An exposed β-strand edge poses two chemical problems at once. Its backbone needs hydrogen-bond partners in the proper register, while the side chains beside it, some oily and some charged, need a complementary cover. Such a site was offered by the LPS export ABC transporter periplasmic protein LptC from unclassified Elusimicrobiota.

Target sequence: MKKLALLLLPLLAACGETASHESLPGVSLLENFSMSEASQGTSRWRLDADRGRLDEKKGVITFSSPRLKFYDADKVSSEITSKTGSLKMQEKAATLNDEVEIRSMRDGMRLSTTKLYYSSARGKIWTEEPVTIHKGRTVITGRGFTANPDLSEIEIQHQETRLAGK

The starting design, a 65-residue minibinder, paired its second strand with that edge and laid its first helix across the neighboring side chains.

Starting sequence: MRIIITVDIEVNEEEGGEKRKERRELEFEGRSETVSPRMLTMLTMFLLMMTPNPRPLGVEIEVEN

Predicted structure:
């Protein structure tokens, strides 16, 4: 019987390691996460993400590779993506971070920034960071951006306008 | 898993405004081992809090694996 010394030593050394991440009470880990809301049978928004981490005590979901859609009359009016994001449920507020891209389905406008806020209570998306906007061949730069989620009303706080070069 | 939460609420928008009934639905989906009662409560409260001063009339929760 020659399996005695080799197997027992590694098992004892590894015994306390494997469960610490999964044992956090009130934290749920999700894959292929999605979340959506409808009101009176009409879609309002949809969020898809590759992974999610739900902290039940804090009421916060953090997510990776979020893809957020807003609807107007059951059609997607805008799409927003980023590297990461979070939703603070008690505050009814969301934040998207890193490589934030906003696309309008109405006119093909695209906006890039580093951070974006959404507030359900205000019904607005905004940032105070630098923004770059592409619409056709036009490139607009600025600092600070506020809009409604369907992008029908857009305000840039400090704007510099220039045409796209080749 | 898939969680569908449906609430019926009574909404009073402003002083002197008419009360109206509104149905809202939250769909939550993802791969997870379990659905906790606390998760269901939190998602339900989130859905209700999207309306200021909601008066809930009914709540239905459906959980599918």
């Amino acid at each position: 019987m020659k399996k005695l010394a080799l197997l027992l030593l590694p098992l004892l050394a590894a015994c306390g390691e494997t469960a610490s991440h999964e044992s956090l009470p009130g934290v749920s880990l999700l894959e292929n996460f999605s979340m959506s809301e409808a009101s009176q049978g009409t879609s309002r928004w949809r969020l898809d993400a590759d992974r999610g981490r739900l902290d039940e005590k804090k009421g916060v979901i953090t997510f990776s590779s979020p893809r957020l859609k807003f609807y107007d009359a059951d059609k997607v009016s805008s799409e927003i993506t980023s590297k990461t994001g979070s939703l603070k449920m008690q505050e009814k507020a969301a934040t998207l971070n890193d490589e934030v891209e906003i696309r309008s389905m109405r006119d093909g406008m695209r906006l890039s920034t580093t951070k974006l806020y959404y507030s359900s209570a205000r019904g607005k998306i905004w940032t105070e960071e630098p923004v770059t906007i592409h619409k056709g061949r036009t490139v607009i730069t600025g600092r600070g951006f506020t809009a409604n989620p369907d992008l029908s009303e857009i305000e840039i706080q400090h704007q510099e306008t220039r045409l796209a070069g080749k | 898993m898939r969680i569908i939460i449906t609430v019926d609420i009574e909404v009073n928008e402003e002083e002197g405004g008419e009360k109206r009934k509104e149905r809202r639905e939250l769909e939550f989906e993802g791969r997870s081992e379990t659905v906790s009662p606390r998760m269901l409560t939190m998602l339900t409260m989130f859905l209700l809090m999207m309306t200021p001063n909601p008066r809930p009339l009914g709540v239905e929760i459906e959980v599918e694996n």

All structures were predicted, and all changes in binding came from a computational assessment of those structures rather than from measurement. Each mutant was compared with its parent, the best design up to that point.

## Mutant 1: Ser36→Thr

Ser36, in a binder loop, hydrogen-bonded to target Glu56. Incorporating Ser36→Thr was predicted to leave affinity about the same, and the parent stayed. Threonine kept the bond, suggesting that either hydroxyl could serve.

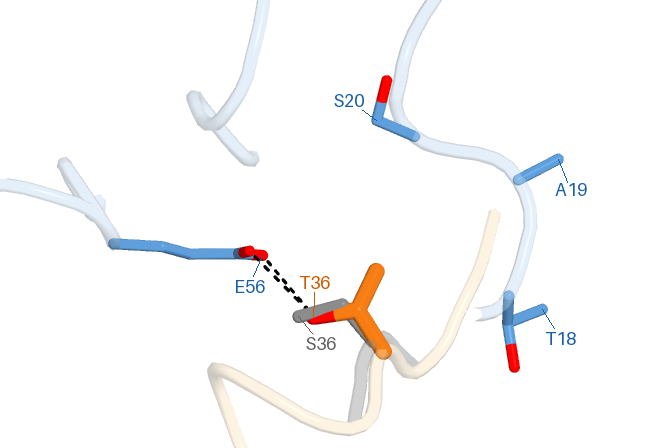
Ser36→Thr near target Glu56, with the old binder overlaid on the new pose, the old side chain gray, the new one orange and target residues blue. Each close-up shows one of several predicted models, with close polar atoms joined by dashes; the text goes by what most predictions agree on, which may be fewer bonds.

## Mutant 2: Arg23→Asp + Arg24→Lys + Phe46→Tyr

On the binder strand, Arg23 paired with the backbone of target Gln40, and Arg24 formed a salt bridge with target Glu37. Helix residue Phe46 lay against target Met35, Trp45, Leu87 and Met89.

The modelled interface after these swaps was less stable. Asp23 preserved the pairing, but Lys24 lost the salt bridge, and although Tyr46 hydrogen-bonded to target Glu37, it left Leu87. Either loss might have contributed.

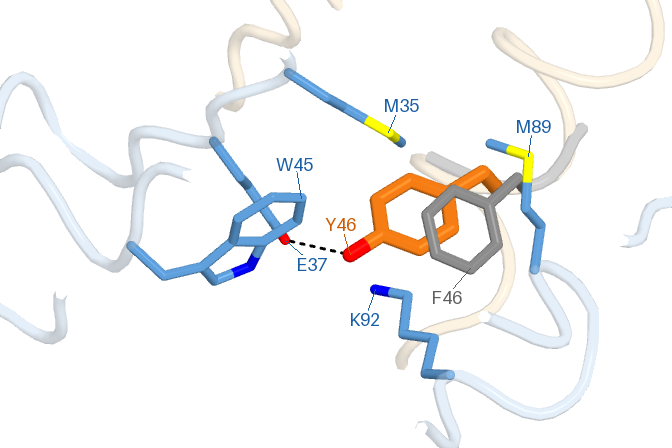
Phe46→Tyr among target Met35, Glu37, Trp45, Met89 and Lys92, with the old binder overlaid on the new pose.

## Mutant 3: Met49→Asn

Met49 of the binder helix touched target Lys92 and made a backbone hydrogen bond to it. With Met49→Asn introduced, predicted binding improved, and this mutant became the parent. Asn49 only grazed that lysine, so the contacts did not explain the gain.

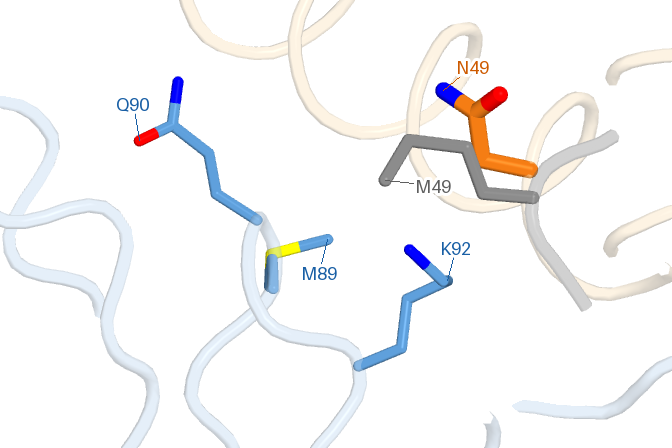
Met49→Asn beside target Met89, Gln90 and Lys92.

## Mutant 4: Glu25→Thr

Binder Glu25 paired backbone to backbone with target Ala38. Against the parent, Glu25→Thr was predicted to give a comparable binder, and it was not adopted. The pairing survived, presumably because it required no side-chain atoms.

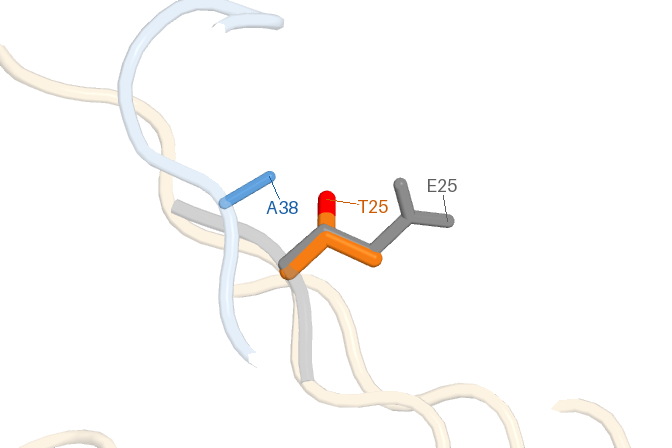
Glu25→Thr opposite target Ala38.

## Mutant 5: Arg24→Glu + Ser32→Trp + Phe46→Ile

In the binder, Arg24 bridged to target Glu37, loop residue Ser32 brushed target Leu29 and Leu30, and Phe46 covered the hydrophobic patch around target Trp45. The computed effect of the swaps was strongly unfavorable.

Trp32 gained contact with target Leu30, but Glu24 faced the like charge of target Glu37, and Ile46 reached only target Met89. Repulsion and lost packing were both plausible causes.

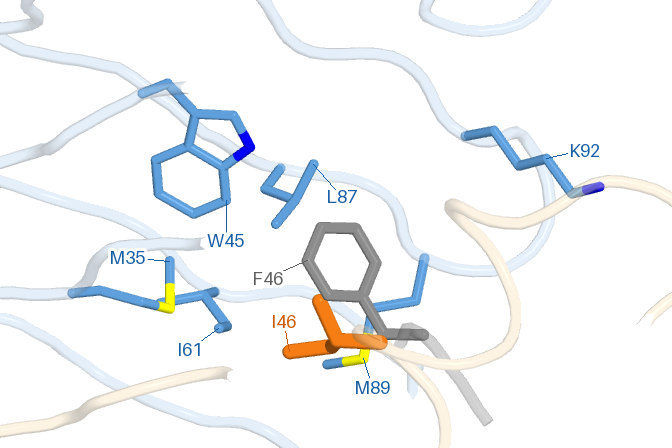
Phe46→Ile among target Met35, Trp45, Leu87 and Met89.

## Mutant 6: Glu25→Thr + Phe28→Thr + Ser32→Arg

Binder strand residue Phe28 rested on target Leu30, Phe33 and Met35, while Glu25 paired with target Ala38 and Ser32 skimmed target Leu29 and Leu30. Introducing the swaps decreased predicted affinity.

Arg32 met target Leu30, but Thr28 retained only target Met35. Since Glu25→Thr alone had been neutral, the missing ring was a likely cause, though its effect was not isolated.

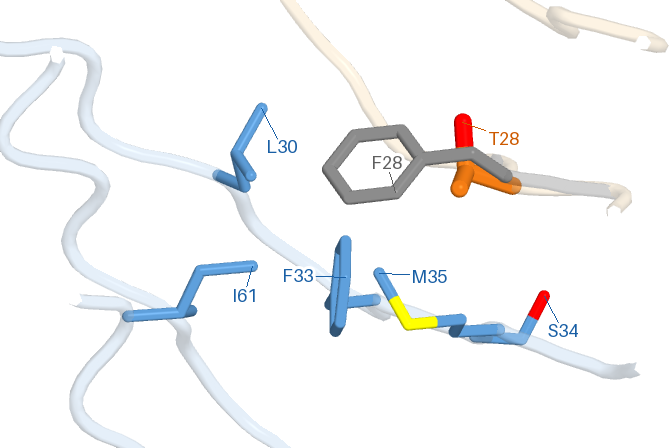
Phe28→Thr beside target Leu30, Phe33 and Met35.

## Mutant 7: Met42→Trp

From the binder helix, Met42 reached target Leu54, Glu56, Gly59 and Met89. Incorporating Met42→Trp made little difference to computed affinity, and the parent was retained. Tryptophan gave up target Leu54 but added Lys58, Gln90 and a hydrogen bond to the Glu56 backbone, perhaps an even trade.

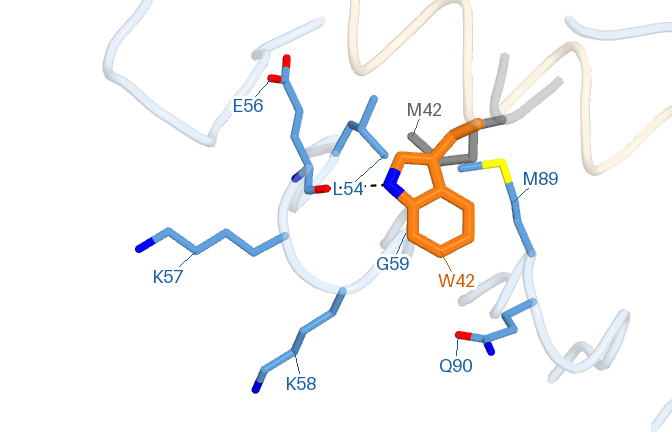
Met42→Trp among target Leu54, Glu56, Lys58, Met89 and Gln90.

## Mutant 8: Val35→Tyr + Leu43→Phe + Phe46→Met

Binder loop residue Val35 had no lasting partner. On the helix, Leu43 lightly touched target Met35 and Met89, part of the patch under Phe46. After the swaps, the interface was predicted to be less stable.

Tyr35 remained unengaged and Phe43 settled against both target methionines, but Met46 missed target Leu87, and binder Met50 left target Glu37 and Trp45. A ring at position 43 apparently could not offset the other changes.

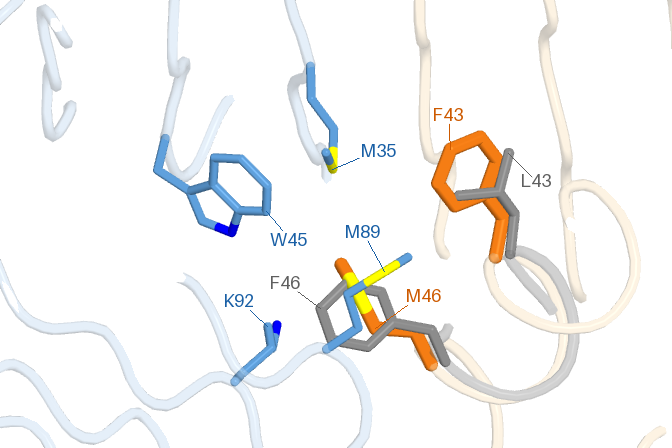
Leu43→Phe + Phe46→Met near target Met35, Trp45, Met89 and Lys92, with the old binder overlaid on the new pose.

## Mutant 9: Leu26→Ile

Leu26 of the binder strand leaned on target Met35. When Leu26→Ile was introduced, modelled binding weakened. Isoleucine kept that contact, while binder Leu47 replaced Met50 against target Glu37. Branching closer to the backbone may have disturbed the surrounding fit.

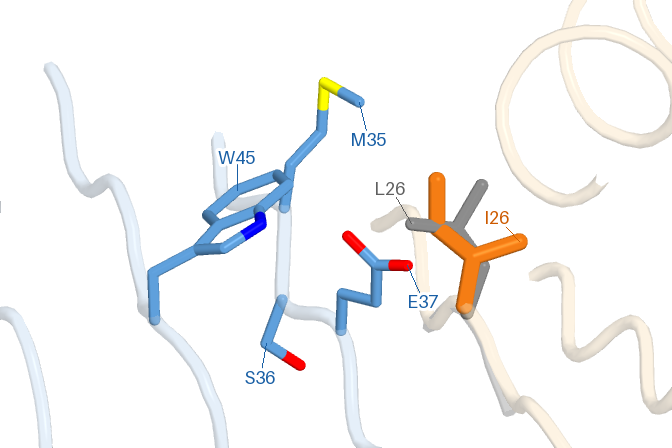
Leu26→Ile beside target Met35, Glu37 and Trp45.

## Mutant 10: Met42→Tyr

Binder Met42 spanned target Leu54, Glu56, Gly59 and Met89. Relative to the parent, Met42→Tyr was predicted to make a poorer binder. Tyrosine hydrogen-bonded to the backbones of target Glu56 and Lys57 but lost Leu54, and it may have lacked the extra packing that compensated with tryptophan.

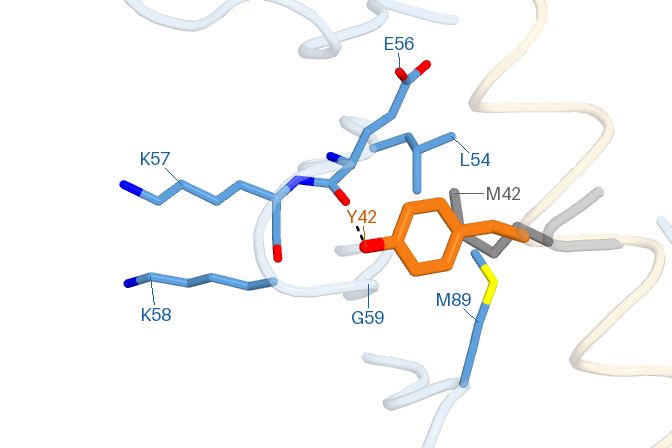
Met42→Tyr among target Leu54, Glu56, Lys57 and Met89.

## Mutant 11: Glu27→Gln + Glu29→Tyr + Phe46→Ile

Binder Glu27 and Glu29 paired with the backbones of target Ser36 and Ser34, and Phe46 occupied its hydrophobic patch. The combination was computed to be highly unfavorable.

Both pairings persisted, but the pose shifted, and Ile46 touched target Ile61, Leu87 and Met89 while losing Met35, Trp45 and Lys92. A second large decline involving Phe46→Ile implicated that swap, although it was never tested alone.

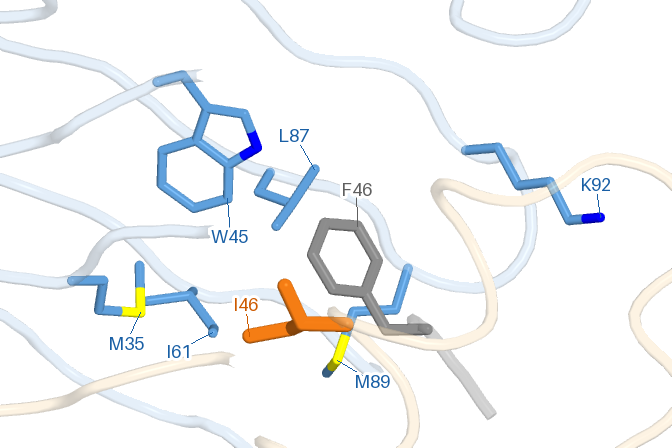
Phe46→Ile with target Met35, Trp45, Ile61, Leu87 and Met89.

## Mutant 12: Arg38→Phe

Arg38 of the binder helix lay against target Glu56. Introducing Arg38→Phe lowered the expected affinity. The ring still touched that glutamate, though binder Met42 no longer did. A positive side chain probably suited the acidic neighbor better than a nonpolar ring.

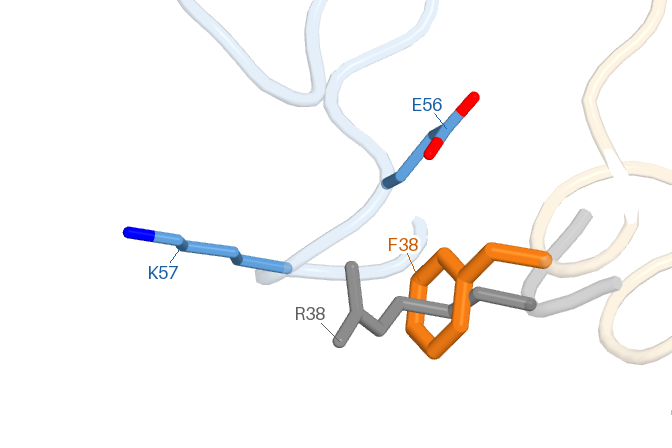
Arg38→Phe beside target Glu56 and Lys57.

## Mutant 13: Phe28→Lys

Binder Phe28 covered target Leu30, Phe33 and Met35. Incorporating Phe28→Lys was predicted to reduce affinity sharply. Lysine held only Leu30 of the three, and the pose moved. This single swap suggested that a flexible, charged chain was a poor substitute for a broad hydrophobic face here.

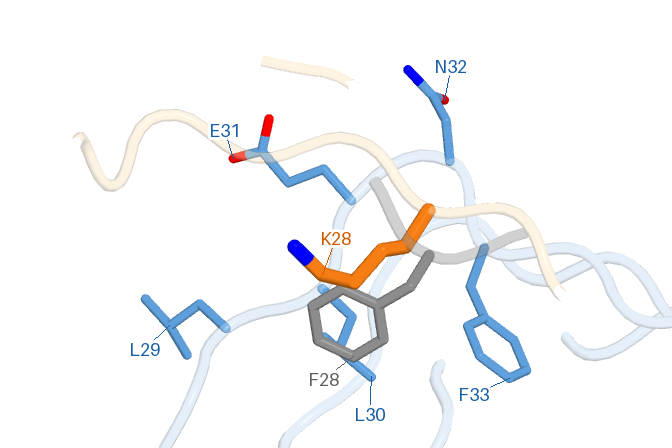
Phe28→Lys near target Leu30 and Phe33, with the old binder overlaid on the new pose.

## Mutant 14: Leu47→Lys

In the parent, helix residue Leu47 made only glancing contact with target Glu37. The computed interface after Leu47→Lys was far less stable. No reliable arrangement of the complex emerged, so there were no new contacts to interpret. The charge may have disrupted packing within the binder or at the interface.

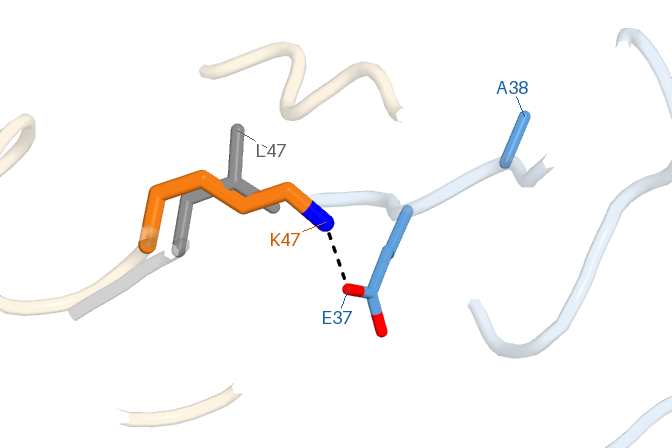
Leu47→Lys with target Glu37 and Ala38.

## Mutant 15: Glu25→Gln

Binder Glu25 met target Ala38 through its main chain. With Glu25→Gln in place, predicted binding stayed about the same, and the parent stood. Glutamine kept the pairing, and the charge again appeared dispensable.

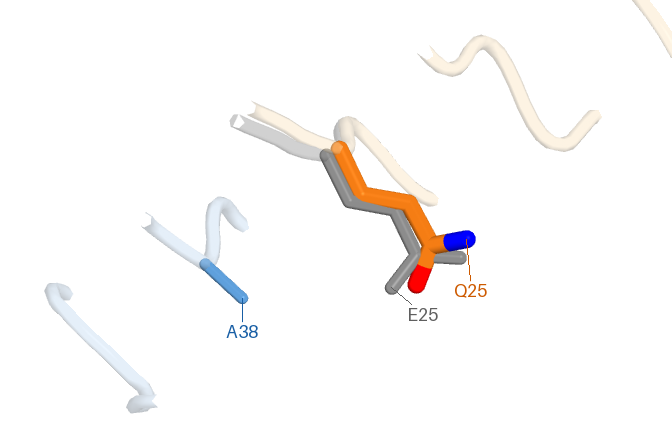
Glu25→Gln opposite target Ala38.

## Mutant 16: Met42→Phe

Binder Met42 lay among target Leu54, Glu56, Gly59 and Met89. Against the parent, Met42→Phe was predicted to leave a much poorer binder. Phenylalanine kept target Leu54 and Met89 but lost Glu56 and Gly59. Unlike tryptophan and tyrosine, it could offer that stretch no hydrogen bond, which may explain why it fared worst of the three.

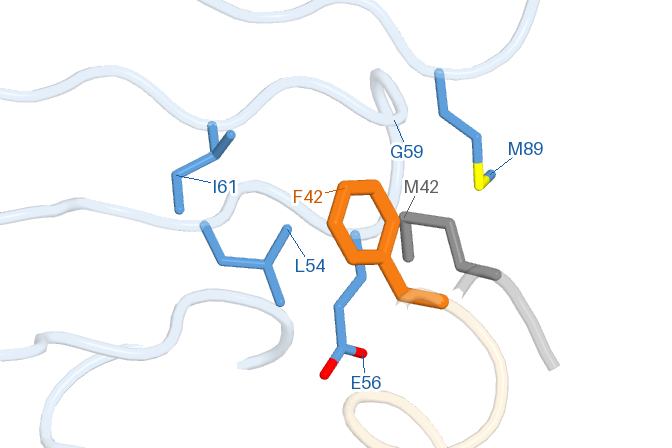
Met42→Phe among target Leu54, Glu56, Gly59 and Met89.

## Mutant 17: Glu33→Gly

Glu33, in a binder loop, had no persistent contact with the target. The modelled effect of Glu33→Gly was favorable, and the swap joined Asn49 in the parent. Gly33 merely brushed target Leu29 and Leu30. The contacts gave no clear explanation, though glycine might have eased strain in the loop.

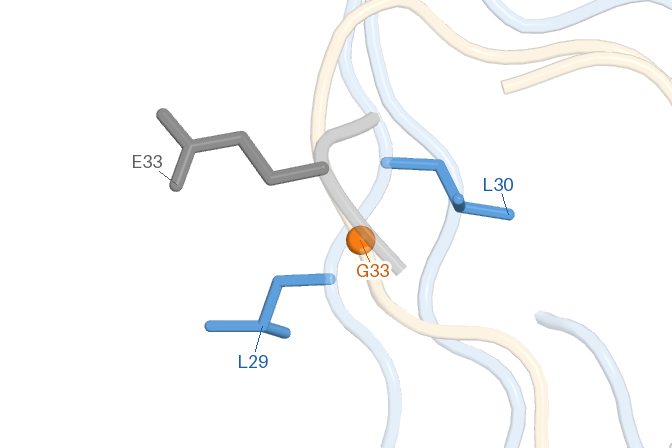
Glu33→Gly near target Leu29 and Leu30.

## Mutant 18: Glu27→Val + Ser32→Gly + Ser36→Thr

Binder Glu27 paired with target Ser36, binder Ser32 grazed target Leu29 through Glu31, and the binder's own Ser36 hydrogen-bonded to target Glu56. Introducing the swaps increased predicted affinity, and all three were carried forward.

Contacts hardly changed. Valine's preference for strands or glycine's freedom in loops might have helped, and Ser36→Thr had been neutral in the starting design, but no single swap could be credited.

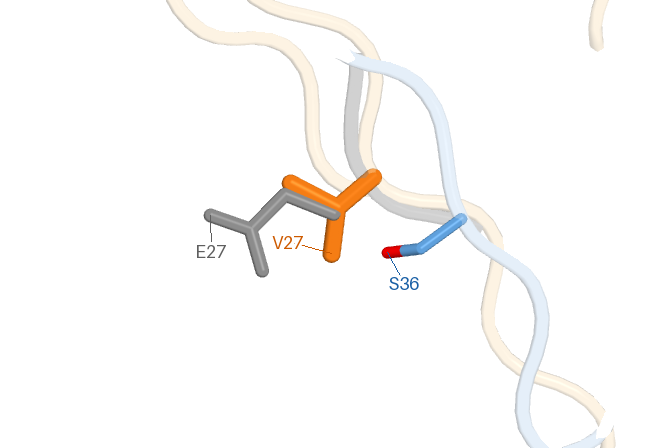
Glu27→Val opposite target Ser36.

## Mutant 19: Glu25→Val

In the new parent, Glu25 still paired with target Ala38. Incorporating Glu25→Val was not predicted to alter affinity appreciably, and the swap was left out. Valine preserved the backbone bond, as threonine and glutamine had, consistent with a minor role for this side chain.

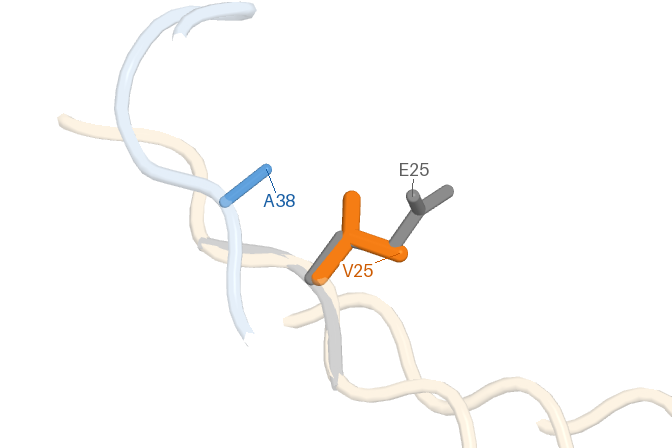
Glu25→Val opposite target Ala38.

## The design and its site

The best design was mutant 18, which carried Glu27→Val + Ser32→Gly + Glu33→Gly + Ser36→Thr + Met49→Asn. It was predicted to bind far better than the start, with a confidently modelled interface.

Final sequence: MRIIITVDIEVNEEEGGEKRKERRELVFEGRGGTVTPRMLTMLTMFLLNMTPNPRPLGVEIEVEN

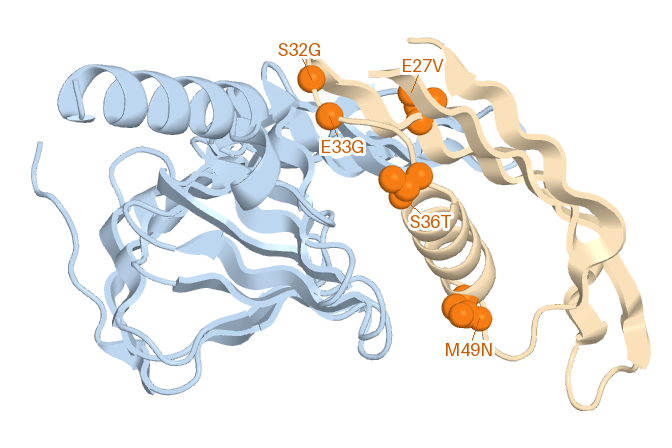
The final complex, with the target pale blue, the binder pale orange and side chains that differ from the start as orange spheres.

The predictions favored a binder strand paired with the target edge through positions 23, 25, 27, 29 and 31, with latitude in the side chain at 25. Beside it, they favored hydrophobic cover from the binder's Phe28 over target Leu30, Phe33 and Met35, Leu26 against target Met35, and Phe46 across target Met35, Trp45, Leu87 and Met89, although the evidence for Phe46 came only from combined swaps. Near target Glu56, the preferred binder had a hydroxyl at 36, arginine at 38, and methionine or tryptophan at 42.

The predicted gains came from outside the main hydrophobic contacts: asparagine at binder position 49, glycine at 33, and the joint change at 27, 32 and 36. The predictions argued against lysine at 28 or 47, isoleucine at 26, phenylalanine at 38, and phenylalanine or tyrosine at 42. Less directly, they also argued against replacing binder Phe46 or giving up the salt bridge from binder Arg24 to target Glu37.